Biochemist: The target is the Ricin B lectin domain-containing protein from Dikarya, and the binder is a nanobody. Each chain is numbered sequentially from its first residue.

Target sequence: MKFSAVLSLALATAVAAMPTEDLSKRQTVQKGRQTLVFKEQGGVPGNECLTFRNNGEIVNAACVNTAADRQITPSTRNGNNVLLVQRSFTAGFRPDLVNKEVCVGFNGTAIRAEDCAARGIEFVSQSGNQLVASGGACLNGHDNAAQVTVSAQGQGCASFTTTSVKATAP

Starting nanobody sequence: QVQLQESGGGLVQPGGSLRLSCIASGRTFSLLYMGWFRQVPGKERTFVSGILTSTDTTYYVNSVKGRFTISRDRAKNTVYLQMNSLKPEDTAVYYCAAQERRTYSEYWGQGTQVTVSS

The structures are computed models, and each effect on binding discussed here comes from a calculated score of the interface, not from a laboratory measurement.

Biochemist: The starting design is the first incumbent. Take a variant with three substitutions: Tyr59 to Leu in CDR2, and Arg102 to Ala and Thr103 to Lys in CDR3. How does it fare?

Structural biologist: The predicted effect is negative, so the starting design remains the incumbent. There, the binder's Tyr59 packs against the target's Pro95 and Asp96, Arg102 packs against Thr109, and Thr103 only grazes Arg112. The model gives no dependable position for the three replacements, so their new contacts can't be read. One plausible reason is lost packing surface, since Leu has no aromatic ring and Ala is far smaller than Arg. The three changes came together, so none can be blamed alone.

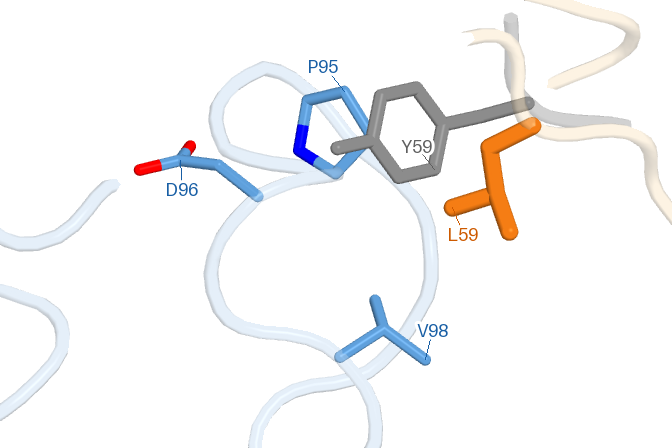
Tyr59 to Leu on the binder, with the old side chain in gray, the new one in orange and the target's Pro95, Asp96 and Val98 in blue. Throughout, dashed lines are the polar contacts of just the one model drawn; a bond that most other predictions lack is treated as absent in the text.

Biochemist: Next is a single substitution in CDR1, Leu32 to Tyr. What does it do?

Structural biologist: It is predicted to be neutral, and the incumbent stays as it was. Leu32 has no lasting contact with the target, so there is little to lose by replacing it. Tyr could offer both an aromatic ring and a polar hydroxyl, but the model doesn't settle on a place for it here. Whether it touches the target in this variant is therefore unknown.

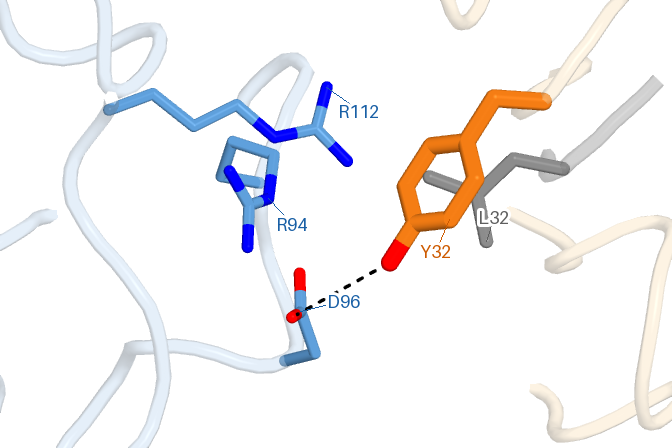
Leu32 to Tyr, shown with the target's Arg94, Asp96 and Arg112.

Biochemist: In CDR2, what about Leu52 to Ile?

Structural biologist: Binding is predicted to be essentially unchanged, so this substitution isn't carried forward either. Leu52 lightly touches the target's Asp96, and Ile52 lightly touches Pro95 and Asp96. The two side chains are alike in size and both nonpolar, which probably explains why the swap matters so little.

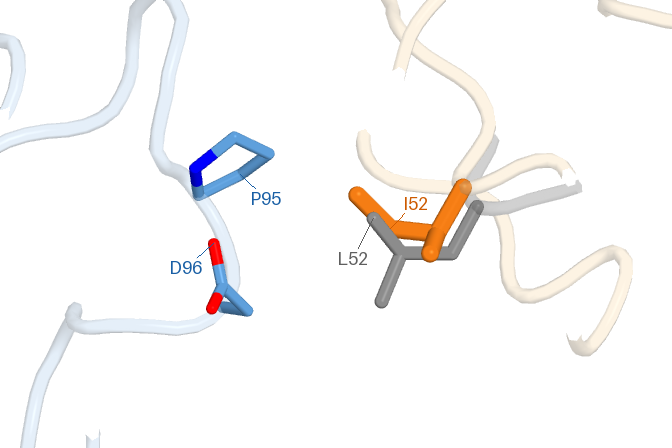
Leu52 to Ile, shown with the target's Pro95 and Asp96.

Biochemist: Now a variant with Ser30 to Asp in CDR1, plus Gln99 to Arg and Glu106 to Leu in CDR3. Is it better or worse than the starting design?

Structural biologist: It is predicted to impair binding, and the incumbent is kept. Ser30 has no stable contact to give up. Gln99 packs against the target's Phe93, while Glu106 hydrogen-bonds to Asn55 and also packs against Phe93. None of the new side chains is placed with confidence. A likely contributor is that Leu106 can't form the side-chain hydrogen bond that Glu106 makes, though the test doesn't separate that from the other two changes.

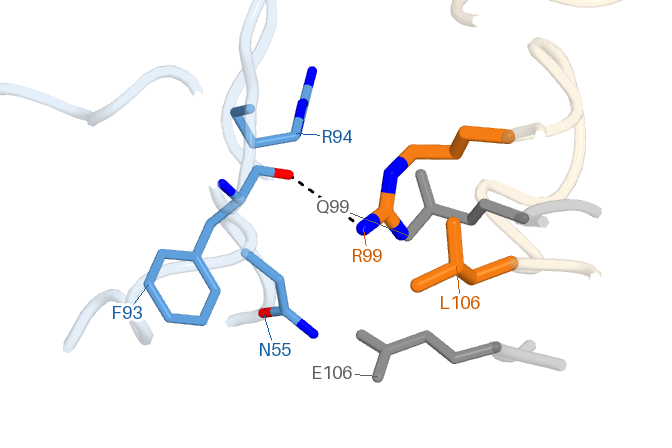
Gln99 to Arg and Glu106 to Leu, shown with the target's Asn55, Phe93 and Arg94.

Biochemist: Consider Tyr104 to Arg alone, in CDR3.

Structural biologist: The predicted effect is negative, and this time a single residue accounts for it. The incumbent's Tyr104 hydrogen-bonds to the target's Asn107 and Glu114 and packs against Asn107, Ala110 and Arg112. The pose of Arg104 is uncertain, but the substitution removes an aromatic ring from a well-packed spot, which may be what costs the variant. The starting design is still the one to beat.

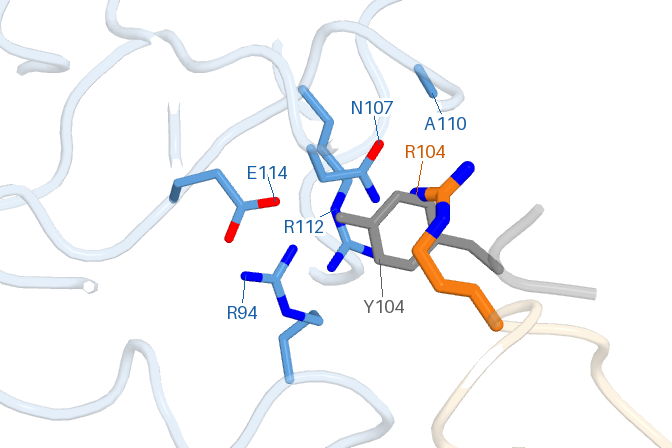
Tyr104 to Arg, shown with the target's Arg94, Asn107, Ala110, Arg112 and Glu114.

Biochemist: Here Leu32 to Tyr returns, joined by Tyr33 to Met in CDR1 and Thr53 to Val in CDR2. What happens with all three?

Structural biologist: Together they are predicted to improve binding, and this variant becomes the incumbent. Tyr32 now packs against the target's Arg94 and hydrogen-bonds to Asp96. At position 33, Tyr had hydrogen-bonded to the backbone of Gly92 and packed against Phe93 and Pro95; Met33 keeps only the packing on Phe93. Residue 53 has no stable contact before or after.

Other parts of the interface shift too. Phe47 gains packing on Pro95, and the side chains of Gln99 and Arg101 gain hydrogen bonds to the backbones of Asn55 and Asn107. Tyr104 loses its hydrogen bonds to Asn107 and Glu114. The new contacts of Tyr32 may help, as its ring and hydroxyl suit a surface with both packing and polar partners. Still, Leu32 to Tyr alone was neutral, so the gain belongs to the combination.

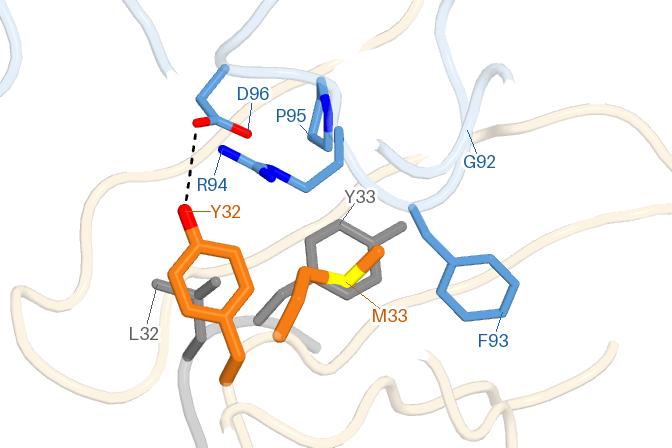
Tyr33 to Met and Leu32 to Tyr, shown with the target's Gly92, Phe93, Arg94, Pro95 and Asp96.

Biochemist: On this new incumbent, try Tyr59 to Asn in CDR2, with Ala97 to Asn and Tyr104 to Ser in CDR3.

Structural biologist: The variant is predicted to be strongly deleterious, so its substitutions are dropped. In the incumbent, Tyr59 packs against the target's Pro95 and Asp96, and Ala97 against Phe93. Tyr104 now packs against Glu57 and Gln147, a different set of neighbors from those in the starting design. The replacements have no reliable modelled positions. Losing two aromatic rings at once is a reasonable suspect, but the share of each substitution is unknown.

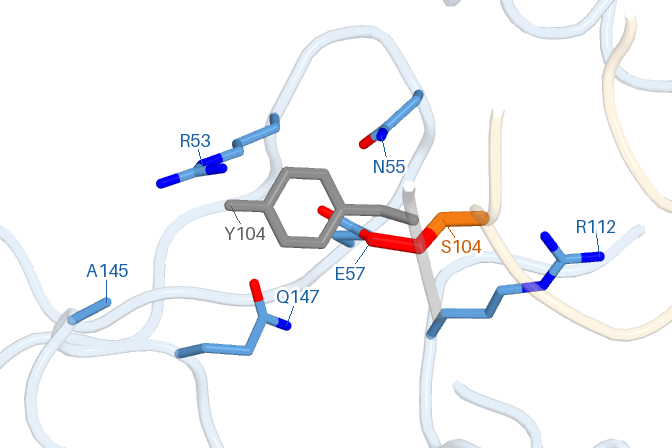
Tyr104 to Ser, shown with the target's Arg53, Asn55, Glu57, Arg112, Ala145 and Gln147.

Biochemist: What if only Tyr104 changes, to Lys?

Structural biologist: Binding is predicted to be greatly impaired, and the incumbent holds its place. Tyr104 packs against the target's Glu57 and Gln147. Lys could in principle attract the negatively charged Glu57, yet any such benefit doesn't show in the prediction, and the model doesn't fix where Lys104 goes. The loss of the aromatic ring is again a plausible cause.

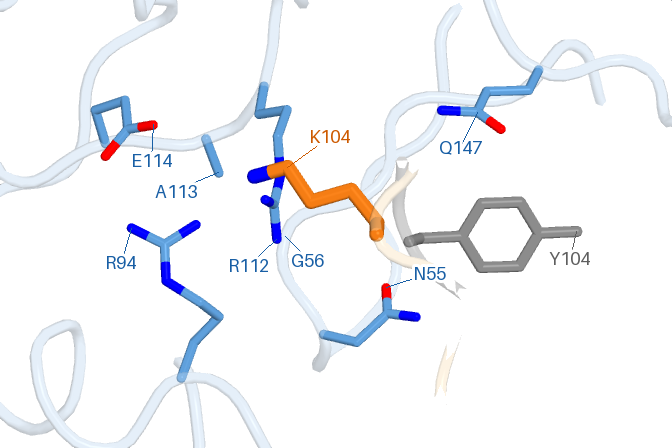
Tyr104 to Lys, with the variant laid onto the incumbent's pose, shown with the target's Asn55, Gly56, Arg94, Arg112, Ala113, Glu114 and Gln147.

Biochemist: The next variant has Tyr32 to Leu and Met33 to Phe in CDR1, and Glu106 to Leu in CDR3. How does it compare?

Structural biologist: The predicted effect is strongly negative, leaving the incumbent unchanged. Tyr32 packs against the target's Arg94 and hydrogen-bonds to Asp96, Met33 packs against Phe93, and Glu106 hydrogen-bonds to Asn55 while packing on Phe93. The poses of the new side chains are unclear. Two of them, both Leu, replace residues whose side chains can hydrogen-bond, which probably hurts. The result doesn't tell us how Met33 to Phe would behave alone.

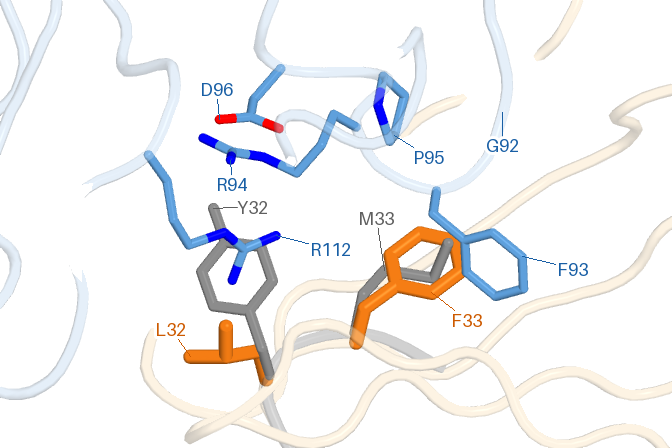
Tyr32 to Leu and Met33 to Phe, with the variant laid onto the incumbent's pose, shown with the target's Gly92, Phe93, Arg94, Pro95, Asp96 and Arg112.

Biochemist: Tyr104 to Arg was tested on the starting design. What does it do on the present incumbent?

Structural biologist: It is predicted to be highly deleterious, a larger penalty than in the earlier background, and it isn't kept. The contacts at stake are now Tyr104's packing on the target's Glu57 and Gln147. Arg104 has no trustworthy placement. As with Lys, a long, positively charged chain appears to be a poor substitute for the aromatic ring.

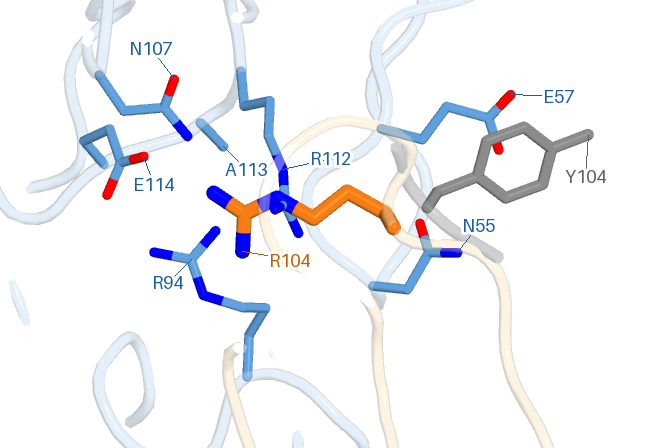
Tyr104 to Arg, with the variant laid onto the incumbent's pose, shown with the target's Asn55, Glu57, Arg94, Asn107, Arg112, Ala113 and Glu114.

Biochemist: Arg101 in CDR3 is also positively charged. What about Arg101 to Lys?

Structural biologist: This substitution is predicted to be beneficial, and the variant becomes the incumbent. Before the change, the side chain of Arg101 hydrogen-bonds to the backbone of the target's Asn107, and the binder's own backbone at 101 hydrogen-bonds to Arg112. Afterwards, Lys101 packs against Asn107 and neither hydrogen bond is seen. The positive charge is preserved, but the contacts don't explain why the prediction improves.

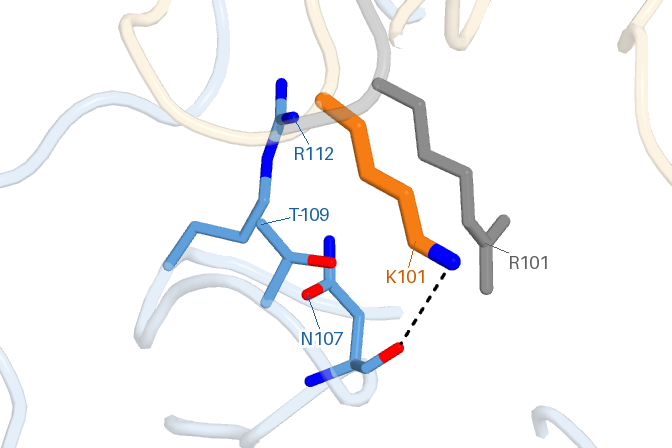
Arg101 to Lys, shown with the target's Asn107, Thr109 and Arg112.

Biochemist: With Lys101 in place, consider Gln99 to Met in CDR3.

Structural biologist: It too is predicted to improve binding, and it joins the incumbent. Gln99 hydrogen-bonds to the backbone of the target's Asn55 and packs on Phe93. Met99 gives up that hydrogen bond but packs against both Phe93 and Arg94. Elsewhere, Tyr104 loses a hydrogen bond to the backbone of Ile111. A nonpolar side chain probably suits the aromatic face of Phe93 better than a polar one does, enough to offset the lost hydrogen bonds.

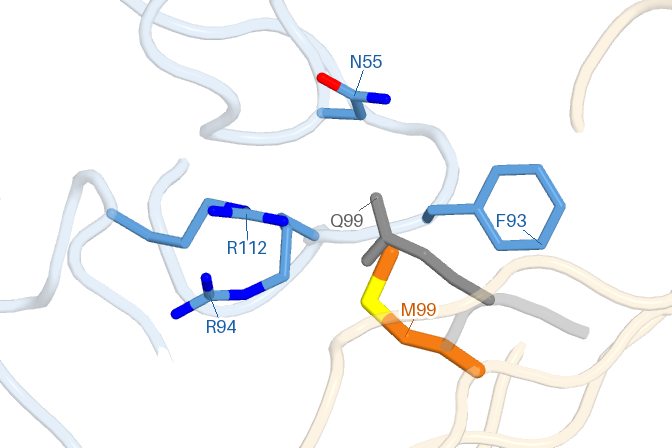
Gln99 to Met, shown with the target's Asn55, Phe93, Arg94 and Arg112.

Biochemist: Now Tyr59 to Ser in CDR2, with Ala98 to Asp and Met99 to Ile in CDR3.

Structural biologist: The combination is predicted to impair binding severely, and the incumbent stays. Tyr59 packs against the target's Pro95 and Asp96, Ala98 barely reaches Phe93, and Met99 packs on Phe93 and Arg94. The model is unsure where the substituted side chains lie. Ser is too small to replace the packing surface of Tyr59, which may account for part of the loss. Ile at 99 isn't tested on its own.

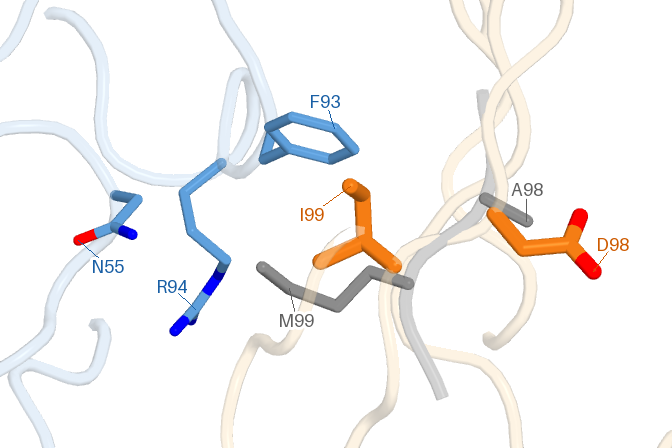
Met99 to Ile and Ala98 to Asp, with the variant laid onto the incumbent's pose, shown with the target's Asn55, Phe93 and Arg94.

Biochemist: What of Leu52 to Asn in CDR2, together with Met99 to Leu and Tyr104 to Phe in CDR3?

Structural biologist: The predicted effect is strongly negative, and none of the three is carried forward. In the incumbent, Leu52 packs against the target's Asp96, and Met99 against Phe93 and Arg94. Tyr104 is back among its original neighbors, packing on Asn107, Ala110 and Arg112 and hydrogen-bonding to Glu114. No settled pose emerges for the new residues. Phe keeps the ring at 104 but lacks the hydroxyl, so the lost hydrogen bond may matter; the other two changes prevent a firm conclusion.

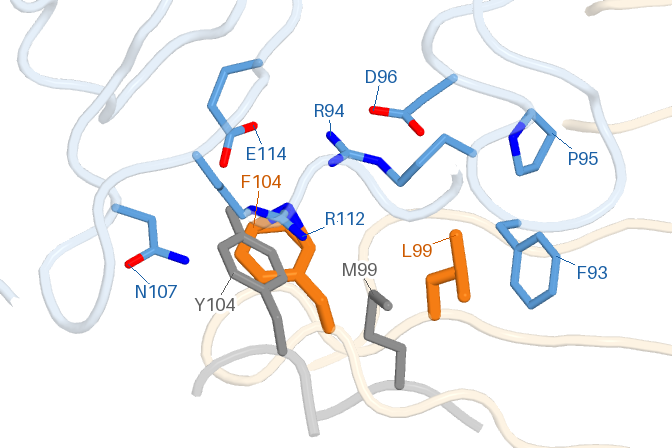
Tyr104 to Phe and Met99 to Leu, shown with the target's Phe93, Arg94, Pro95, Asp96, Asn107, Arg112 and Glu114.

Biochemist: Another triple: Tyr32 to Leu in CDR1, with Lys101 to Arg and Glu106 to Phe in CDR3.

Structural biologist: It is predicted to be markedly deleterious, so the incumbent survives intact. Tyr32 hydrogen-bonds to and packs against both Arg94 and Asp96 of the target. Lys101 hydrogen-bonds to Asn107 through its own backbone, and Glu106 hydrogen-bonds to Asn55 and packs on Phe93. The replacements can't be located reliably. Leu32 and Phe106 both lack polar side-chain groups, a likely handicap where hydrogen bonds had been, but the test can't apportion the damage.

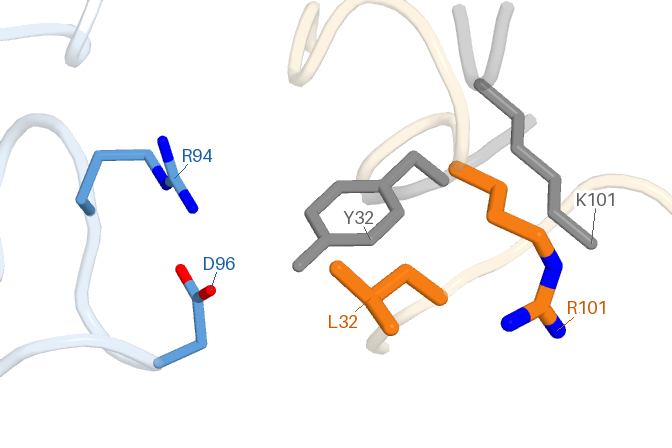
Tyr32 to Leu and Lys101 to Arg, shown with the target's Arg94 and Asp96.

Biochemist: Glu106 has so far changed only in company. What does Glu106 to Tyr do alone?

Structural biologist: Binding is predicted to suffer greatly, and Glu106 stays. Its hydrogen bond to the target's Asn55 and its packing on Phe93 are the contacts at risk, and Tyr106 has no assured position. Tyr is aromatic and can hydrogen-bond, so those features alone seem insufficient. The missing negative charge may be important.

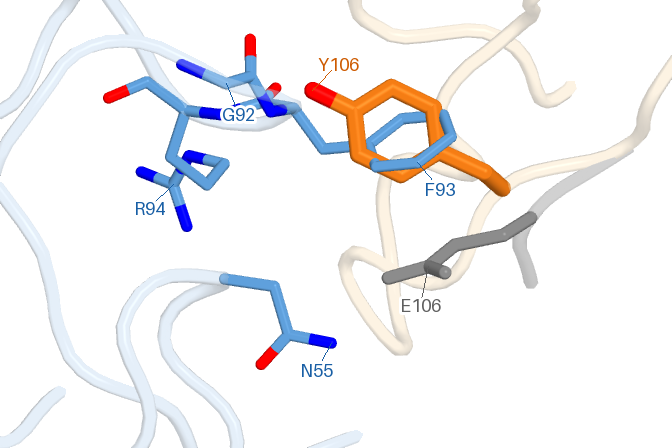
Glu106 to Tyr, with the variant laid onto the incumbent's pose, shown with the target's Asn55, Gly92, Phe93 and Arg94.

Biochemist: And Glu106 to Thr, a smaller polar residue?

Structural biologist: That is also predicted to be strongly deleterious, and the incumbent is unchanged. The same contacts with Asn55 and Phe93 are at stake, and the model leaves the place of Thr106 open. Thr can hydrogen-bond, but it is shorter than Glu and uncharged, which fits the idea that this spot favors an acidic side chain.

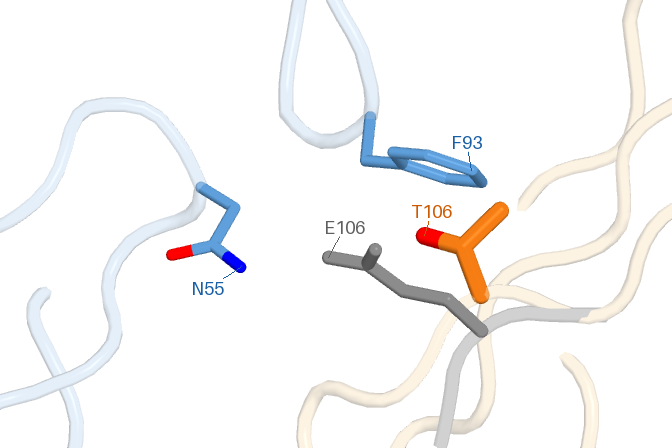
Glu106 to Thr, with the variant laid onto the incumbent's pose, shown with the target's Asn55 and Phe93.

Biochemist: Which design is the overall best, then, and how does it differ from the start?

Structural biologist: It is the incumbent that gained Gln99 to Met. It carries five substitutions: Leu32 to Tyr, Tyr33 to Met, Thr53 to Val, Gln99 to Met and Arg101 to Lys. Its predicted improvement over the starting design is large, and confidence in its modelled interface is moderate. Whether it truly binds is unknown.

Final nanobody sequence: QVQLQESGGGLVQPGGSLRLSCIASGRTFSLYMMGWFRQVPGKERTFVSGILVSTDTTYYVNSVKGRFTISRDRAKNTVYLQMNSLKPEDTAVYYCAAMEKRTYSEYWGQGTQVTVSS

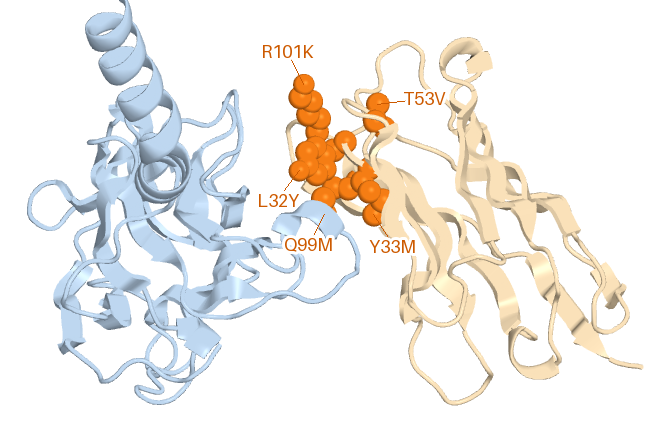
The whole final complex, with the target in pale blue, the binder in pale orange and the side chains that differ from the start as orange spheres.

Biochemist: What does this target want from a binder?

Structural biologist: The predictions favor a mostly nonpolar surface around the target's Phe93, bordered by a few specific polar contacts. In the final model, Met33, Phe37, Ala97, Met99, Glu106 and Trp108 of the binder all pack on Phe93. Met is the preferred choice at 99, where it beats Gln in a direct comparison. Arg, Ile and Leu there appear only in losing combinations, so they are doubtful rather than excluded.

Glu106 is among the clearest requirements. Tyr and Thr each fail alone in the predictions, and the combinations with Leu or Phe also do worse. An acidic side chain that can reach Asn55 is the safest choice.

Position 104 calls for Tyr. Arg and Lys are each predicted to be harmful alone, so long positive chains should be avoided. Ser and Phe lose only alongside other changes, leaving the separate value of the hydroxyl unsettled.

At 59, an aromatic Tyr against Pro95 and Asp96 looks worth keeping, although Leu, Asn and Ser were never tested there alone. Tyr32 makes good use of Arg94 and Asp96 in the final model, but its benefit is seen only in combination. Lys is favored over Arg at 101, for reasons the contacts don't reveal. At 52, Leu and Ile are interchangeable in the starting design, while Asn is unproven. Phe37, Phe47 and Trp108 also contact the target, but no variant tests them, so keeping them is a precaution, not a demonstrated need.